The binder, a nanobody, covered a patch of helices and an adjoining loop on a VapC family toxin of a type II toxin-antitoxin system from an unclassified Rhizobium. All structures and binding effects described here came from computation, not experiment.

Target: MIVDSCILIDVSRGNQAALNFLLHQNERPAISMLTVVEVMRGVRKTSEETLFRALFEKMACVPVDLDISLRAGEYLRRYGPSHGVDLVDAVIASTAISMQKPLATLNLKHFPMFPDLARPY

Starting binder: QVQLQESGGGLVQAGGSLRLSCAASGSISSFFSMGWYRQAPGKQRELVAVIIDKATMSADSVKGRFTISRDNAKNTVYLQMDSLRPEDTAVYYCNAVEVGEGWESYWGQGTQVTVSS

Modelled complex:
Amino acid sequence: MIVDSCILIDVSRGNQAALNFLLHQNERPAISMLTVVEVMRGVRKTSEETLFRALFEKMACVPVDLDISLRAGEYLRRYGPSHGVDLVDAVIASTAISMQKPLATLNLKHFPMFPDLARPY
Amino acid sequence: QVQLQESGGGLVQAGGSLRLSCAASGSISSFFSMGWYRQAPGKQRELVAVIIDKATMSADSVKGRFTISRDNAKNTVYLQMDSLRPEDTAVYYCNAVEVGEGWESYWGQGTQVTVSS
């Protein structure tokens, strides 16, 4: 499972559905390194930083390699203007393909390359 | 395989306190998270409180009344339950998530908490 930043933010806010989803996966949840950047950009409290560091130490943090980058560029060409897909969205979608893992996100409209995507909670 | 054993449940009058304990067969410092869940008759199991490293989070229904803590030296996680209400009546389960080869979730057998009016 590749997890988008919105789910980690919900966990940091104590959202019960997000906690249940993340903690009871059948396998180690994965995130893009760009998700780490995006989440840490928004930290405002030491307690949030402590929590996110603990999460990142145990999750699979996937680096952006050449294959992920090439596919993300294709997604941006195809979906950027029409669906508001930004760089981070494209990299996350490409990472899910490269890892052969499903994507978990609340922002379904940002992932038109996955037409059957549903909210995890 | 990790084994979790809850204790400290029982019958208590409304407004009273209980402390639940969950002893682990392995070192709890290796767990990603430890937490307490509860299930009342005819209801779904719900999260009560969780600890991830030093961060604690609790359900809105118990916020300010229940406190999760851990003692790594004793390999034990606690749930301090204060200002108990009849609606807190449930079986309470200890849970641990360990990051090993995968993402392994372990559950205790549960301990009954009954809050009388």

Residues are numbered sequentially along each chain, not by an antibody scheme. Each step mutated the baseline, the best binder so far.

## Step 1: Positions 53 and 102

D53→Q in CDR2 accompanied G102→Y in CDR3. D53 had rested against target A54, and G102 had grazed target R28. These substitutions greatly reduced predicted affinity. Q53 kept its contact and Y102 only brushed target N26, while binder W103 lost a hydrogen bond to the target's L22 backbone. The bulky tyrosine may have disturbed its neighbor.

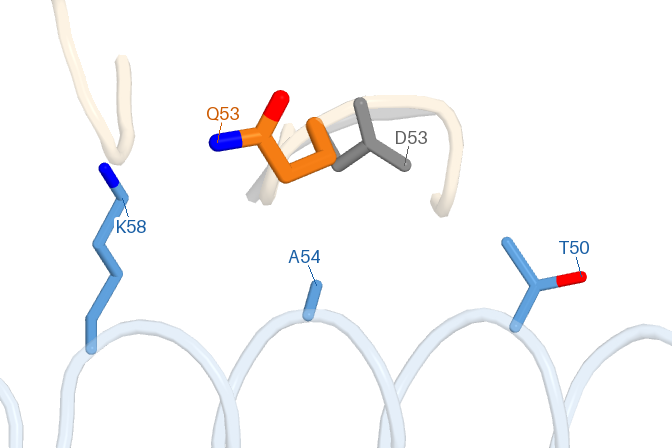
D53→Q near target T50, A54 and K58, with the old side chain gray, the new one orange and target residues blue. In every panel, a dashed line is a polar contact in that particular model; some don't hold up in repeat predictions, and the text doesn't count them.

## Step 2: Positions 33, 50, 95 and 99

The mutations were S33→P, V50→L, N95→D and V99→M. S33 (CDR1) and N95 (CDR3) had skimmed target L23 and H24, respectively; V50 (CDR2) had met target L19, and V99 (CDR3) target K58. The complex was predicted to form far less readily. P33 and L50 both reached L23, which binder F32 left, and D95 bonded to H24 as framework Y37 lost that bond. The newcomers apparently displaced existing contacts.

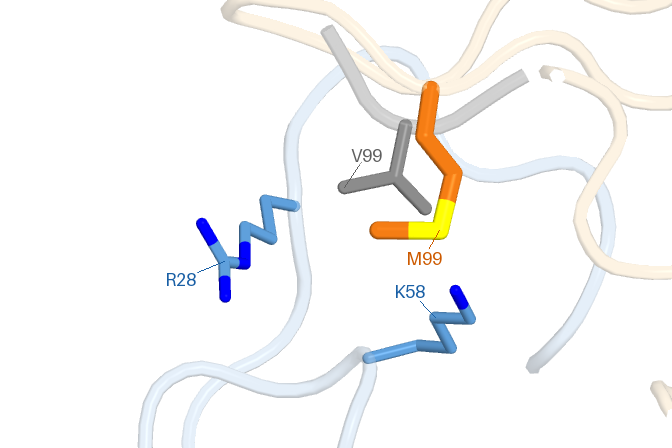
V99→M beside target R28 and K58.

## Step 3: Positions 95 and 102

N95→R and G102→L replaced residues lightly touching target H24 and R28. Per the model, the pair lowered affinity. R95 lay against H24 and bonded to the target's L23 backbone, but binder Y37 lost its H24 bond and binder I52 left target L51. The long arginine may have shifted the interface.

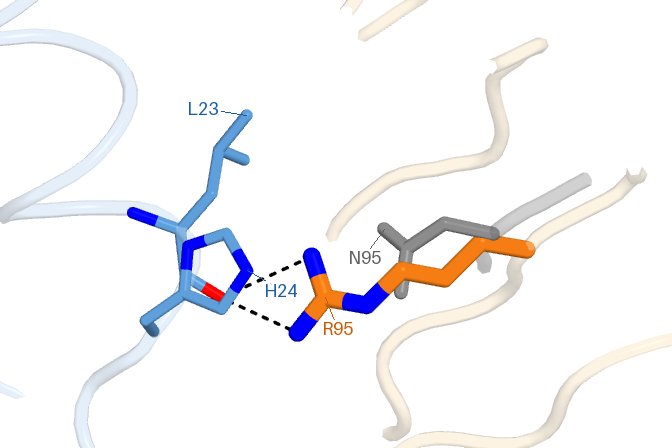
N95→R beside target L23 and H24.

## Step 4: Positions 33 and 50

S33→E and V50→L altered the residues facing target L23 and L19. The computed effect on binding was negative. L50 kept L19, and E33 settled against L23 as binder F32 withdrew from it. A carboxylate probably suited this leucine surface poorly, although its effect was not isolated.

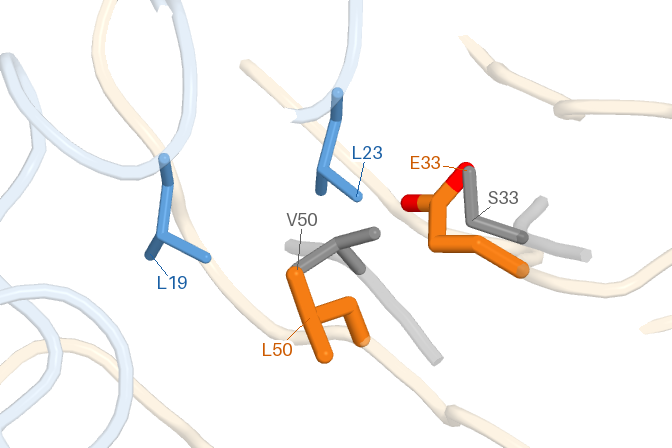
V50→L and S33→E near target L19 and L23.

## Step 5: Position 103

W103→T changed a CDR3 residue that had contacted target Q25, E27, R28, P29 and K58 and bonded to the backbone of target L22 and L23. It made for a worse predicted binder. T103 formed hydrogen bonds along target Q25 to E27 but gave up the other contacts. Those bonds apparently could not replace the indole's broad packing surface.

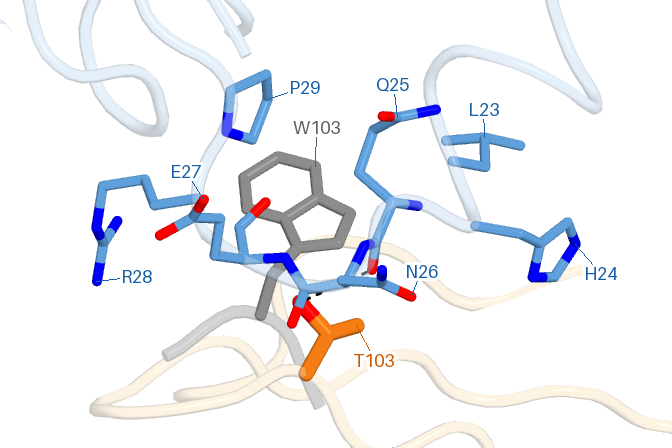
W103→T beside target L23 through P29.

## Step 6: Positions 32 and 33

F32→L and S33→R both fell in CDR1. F32 had nestled among target L23, L55 and K58, while S33 had grazed L23. The variant was predicted to bind far less strongly than the baseline. No reliable binding arrangement emerged, leaving no contacts to interpret. Losing the ring or putting a charge beside leucine could have been responsible.

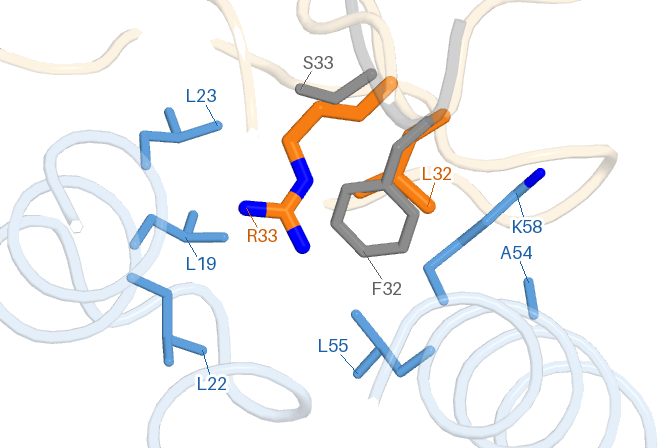
F32→L and S33→R near target L23, L55 and K58.

## Step 7: Position 99

V99→A shortened a side chain lying against target K58. The substitution enhanced predicted affinity and was carried forward. A99 retained K58, and the backbones of binder A99 and G102 gained hydrogen bonds to target R28. The smaller side chain probably let CDR3 settle closer to the arginine.

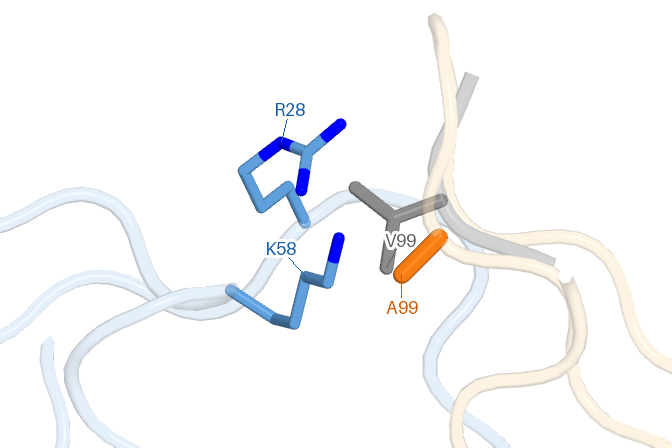
V99→A beside target R28 and K58.

## Step 8: Positions 95 and 102

N95→Q and G102→H replaced an asparagine near target H24 and a glycine whose backbone bonded to target R28. The complex was expected to form less readily. Q95 bonded to H24, but binder positions 99 and 102 lost their R28 bonds, and binder W103 rearranged. Histidine may have unsettled the loop.

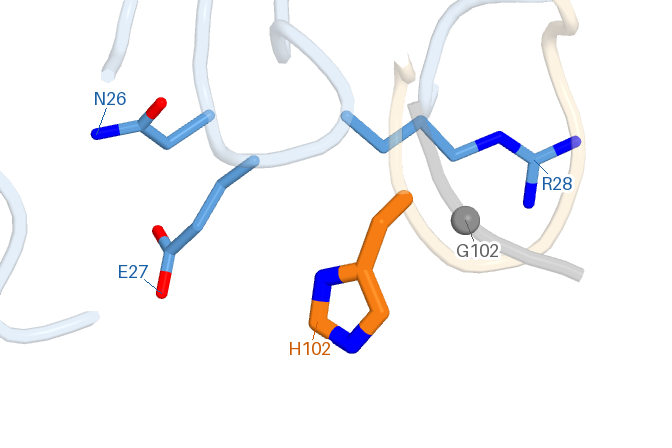
G102→H near target N26, E27 and R28.

## Step 9: Positions 33, 52, 95 and 102

This step combined S33→K, I52→L, N95→S and G102→N. The old residues had been in contact with target L23, L51, H24 and R28, respectively. Per the model, affinity fell sharply. The binder could not be placed dependably, so the cause remained unclear, though position 33 again carried a charge.

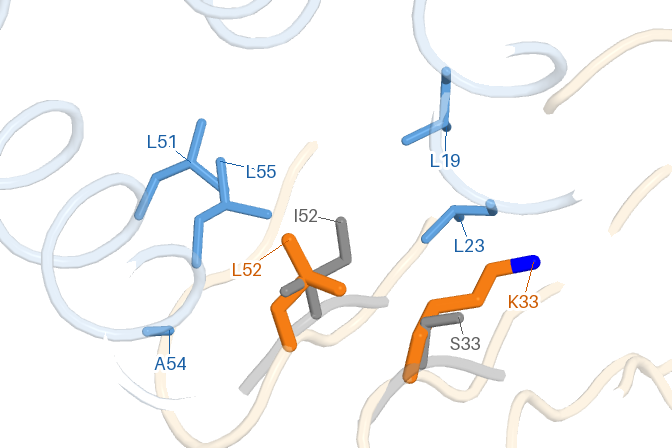
I52→L and S33→K near target L19, L23 and L51.

## Step 10: Positions 32, 59, 99 and 103

The mutations were F32→L, A59→N, A99→D and W103→Y. F32 had touched target L23, L55 and K58, and A59 (CDR2) had skimmed target Q16. A99 had engaged target R28 and K58, and W103 the target loop. The computed effect was strongly negative. D99 formed salt bridges with R28 and K58, but L32 missed L55 and Y103 lacked tryptophan's bonds to target L22 and L23. Charge pairing apparently could not offset the lost contacts.

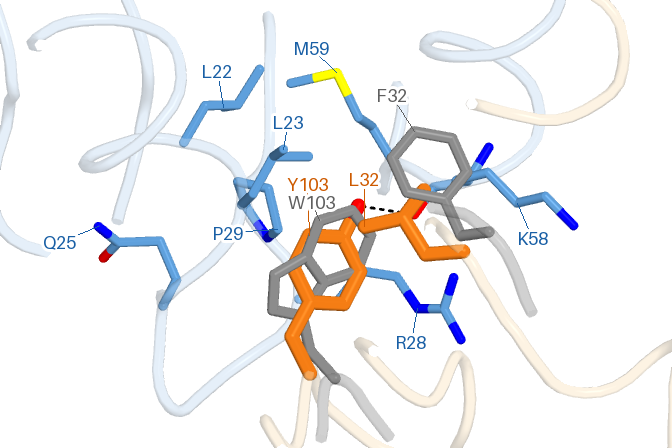
W103→Y and F32→L near target L23, R28, P29 and K58.

## Step 11: Positions 32 and 100

F32→Y added a hydroxyl beside target L23, L55 and K58, while G100→P replaced a CDR3 glycine bonded to target R28 through its backbone. Together they made for a much worse predicted binder. Y32 kept its partners, but binder positions 99, 100 and 102 all lost their R28 bonds. Proline's rigid backbone plausibly distorted the loop.

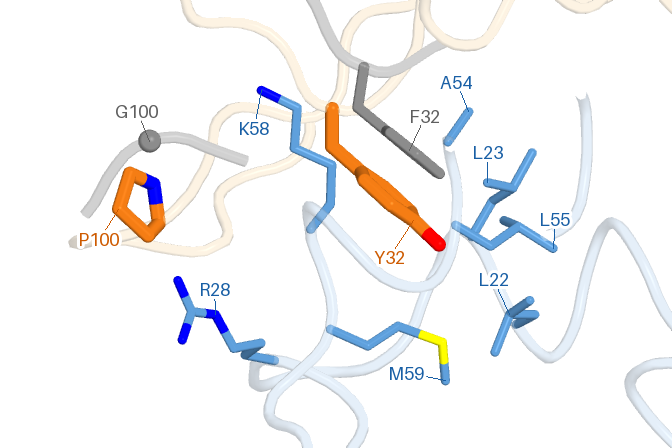
F32→Y and G100→P near target L23, R28, L55 and K58.

## Step 12: Positions 100, 102, 103 and 105

CDR3 received G100→D, G102→W, W103→Y and S105→N. Both glycines had bonded to target R28, W103 had spanned the target loop, and S105 had bonded to target H24. The variant was modelled as binding far less strongly. N105 kept its bond, but the other three made only glancing contacts, suggesting that CDR3 no longer fitted.

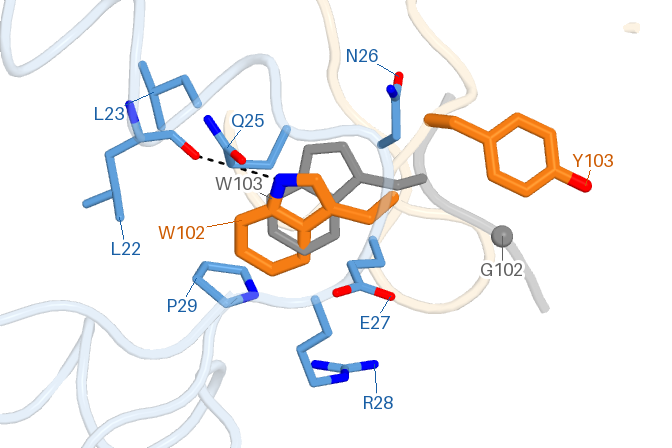
W103→Y and G102→W near target Q25 through R28, with the old binder overlaid on the new pose.

## Step 13: Positions 33 and 100

S33→V and G100→S changed a serine grazing target L23 and a glycine bonded to target R28. The substitutions enhanced predicted affinity, and both entered the baseline. V33 fitted against L23, and S100 hydrogen-bonded to target K58. A compact nonpolar group probably suited the leucine, though either mutation could have supplied the gain.

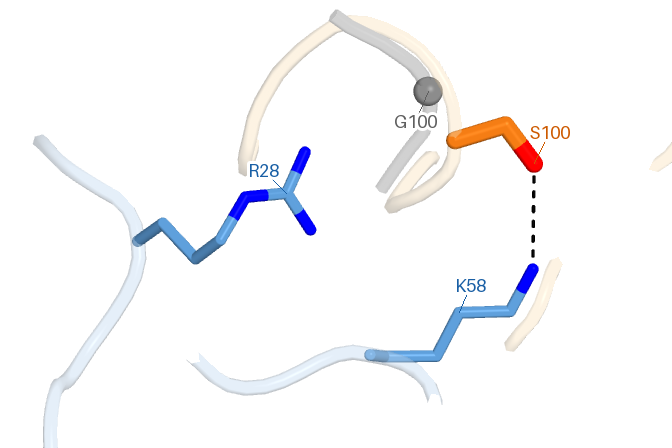
G100→S beside target R28 and K58.

## Step 14: Positions 56, 100, 102 and 104

T56→I, S100→G, G102→E and E104→I came together. T56 (CDR2) and E104 (CDR3) had lacked stable contacts; S100 had bonded to target K58, and G102 to target R28. The complex was predicted to form more readily, and all four were kept. E102 lay along target E27 and bonded to R28's backbone. I104 met target N26, binder W103 and S105 gained backbone bonds to the same loop, and I56 still had no steady partner. Closer pairing of the two loops probably outweighed the lost K58 bond.

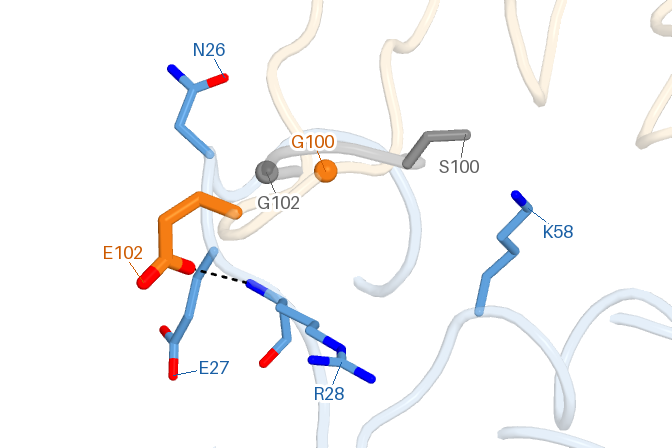
G102→E and S100→G near target N26, E27, R28 and K58.

## Step 15: Positions 52, 97, 101 and 102

The mutations were I52→F, V97→A, E101→K and E102→R. I52 had contacted target L51, V97 had skimmed target L23 and H24, E101 had grazed target R28, and E102 had engaged target E27 and R28. Per the model, affinity dropped steeply. F52 kept L51 and K101 gained a backbone bond to R28, but R102 moved to target N26 and binder Y37 lost its H24 bond. Two charge reversals near R28 may have introduced repulsion.

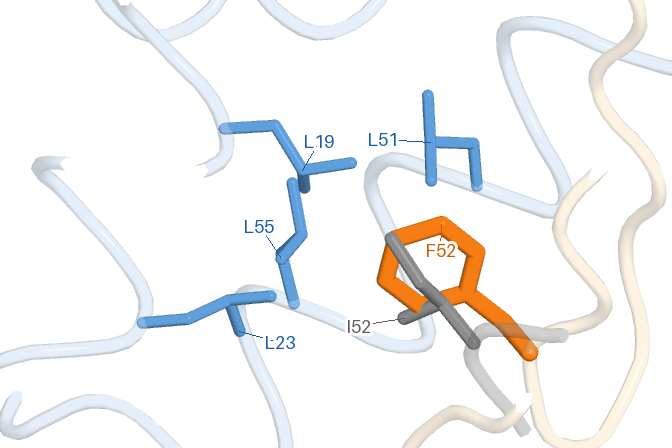
I52→F near target L19, L23, L51 and L55.

## Step 16: Positions 32 and 97

F32→V and V97→G shrank a residue touching target A54, L55 and K58 and another brushing target L23 and H24. The computed effect was strongly negative. No trustworthy complex was obtained, perhaps because too much nonpolar surface had been removed.

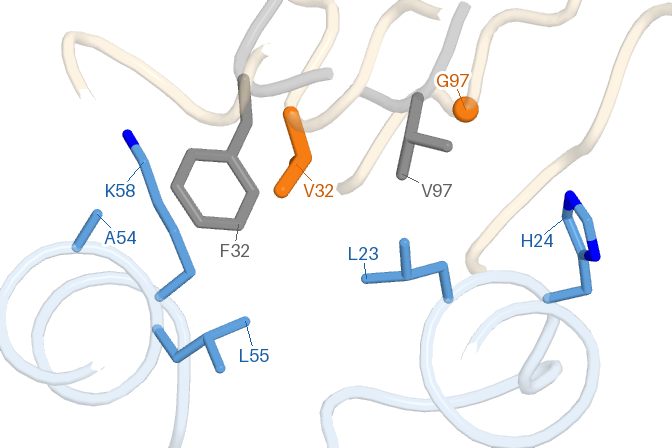
F32→V and V97→G near target L23, H24, L55 and K58.

## What the predictions favored

The best design came from step 14 and carried S33→V, T56→I, V99→A, G102→E and E104→I. Its modelled interface was confident, and its predicted binding far exceeded that of the starting binder.

Best binder: QVQLQESGGGLVQAGGSLRLSCAASGSISSFFVMGWYRQAPGKQRELVAVIIDKAIMSADSVKGRFTISRDNAKNTVYLQMDSLRPEDTAVYYCNAVEAGEEWISYWGQGTQVTVSS

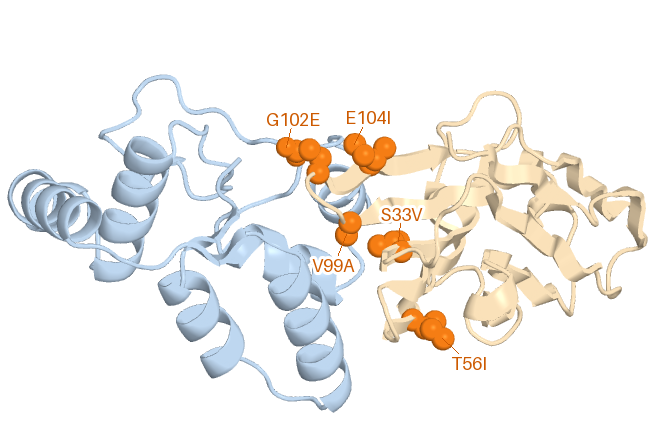
The final complex, with the target pale blue, the binder pale orange and side chains differing from the start as orange spheres.

Against the target's helices, the predictions favored nonpolar side chains: binder F32 at A54, L55 and K58, V33 at L23, and I52 at L51. Binder Y37 and S105 supplied hydrogen bonds to target H24. Along the target loop, the predictions favored the broad ring of binder W103, a small residue at 99 and glycine or serine at 100, with E102 and I104 supported only as part of a group.

Shrinking W103 to threonine was unfavorable by itself. Replacing F32 or N95, or placing charge at 33, proline at 100 or a ring at 102, also appeared worth avoiding, although these were tested only in combinations. New hydrogen bonds and salt bridges did not rescue predicted binding in variants that surrendered key packing contacts.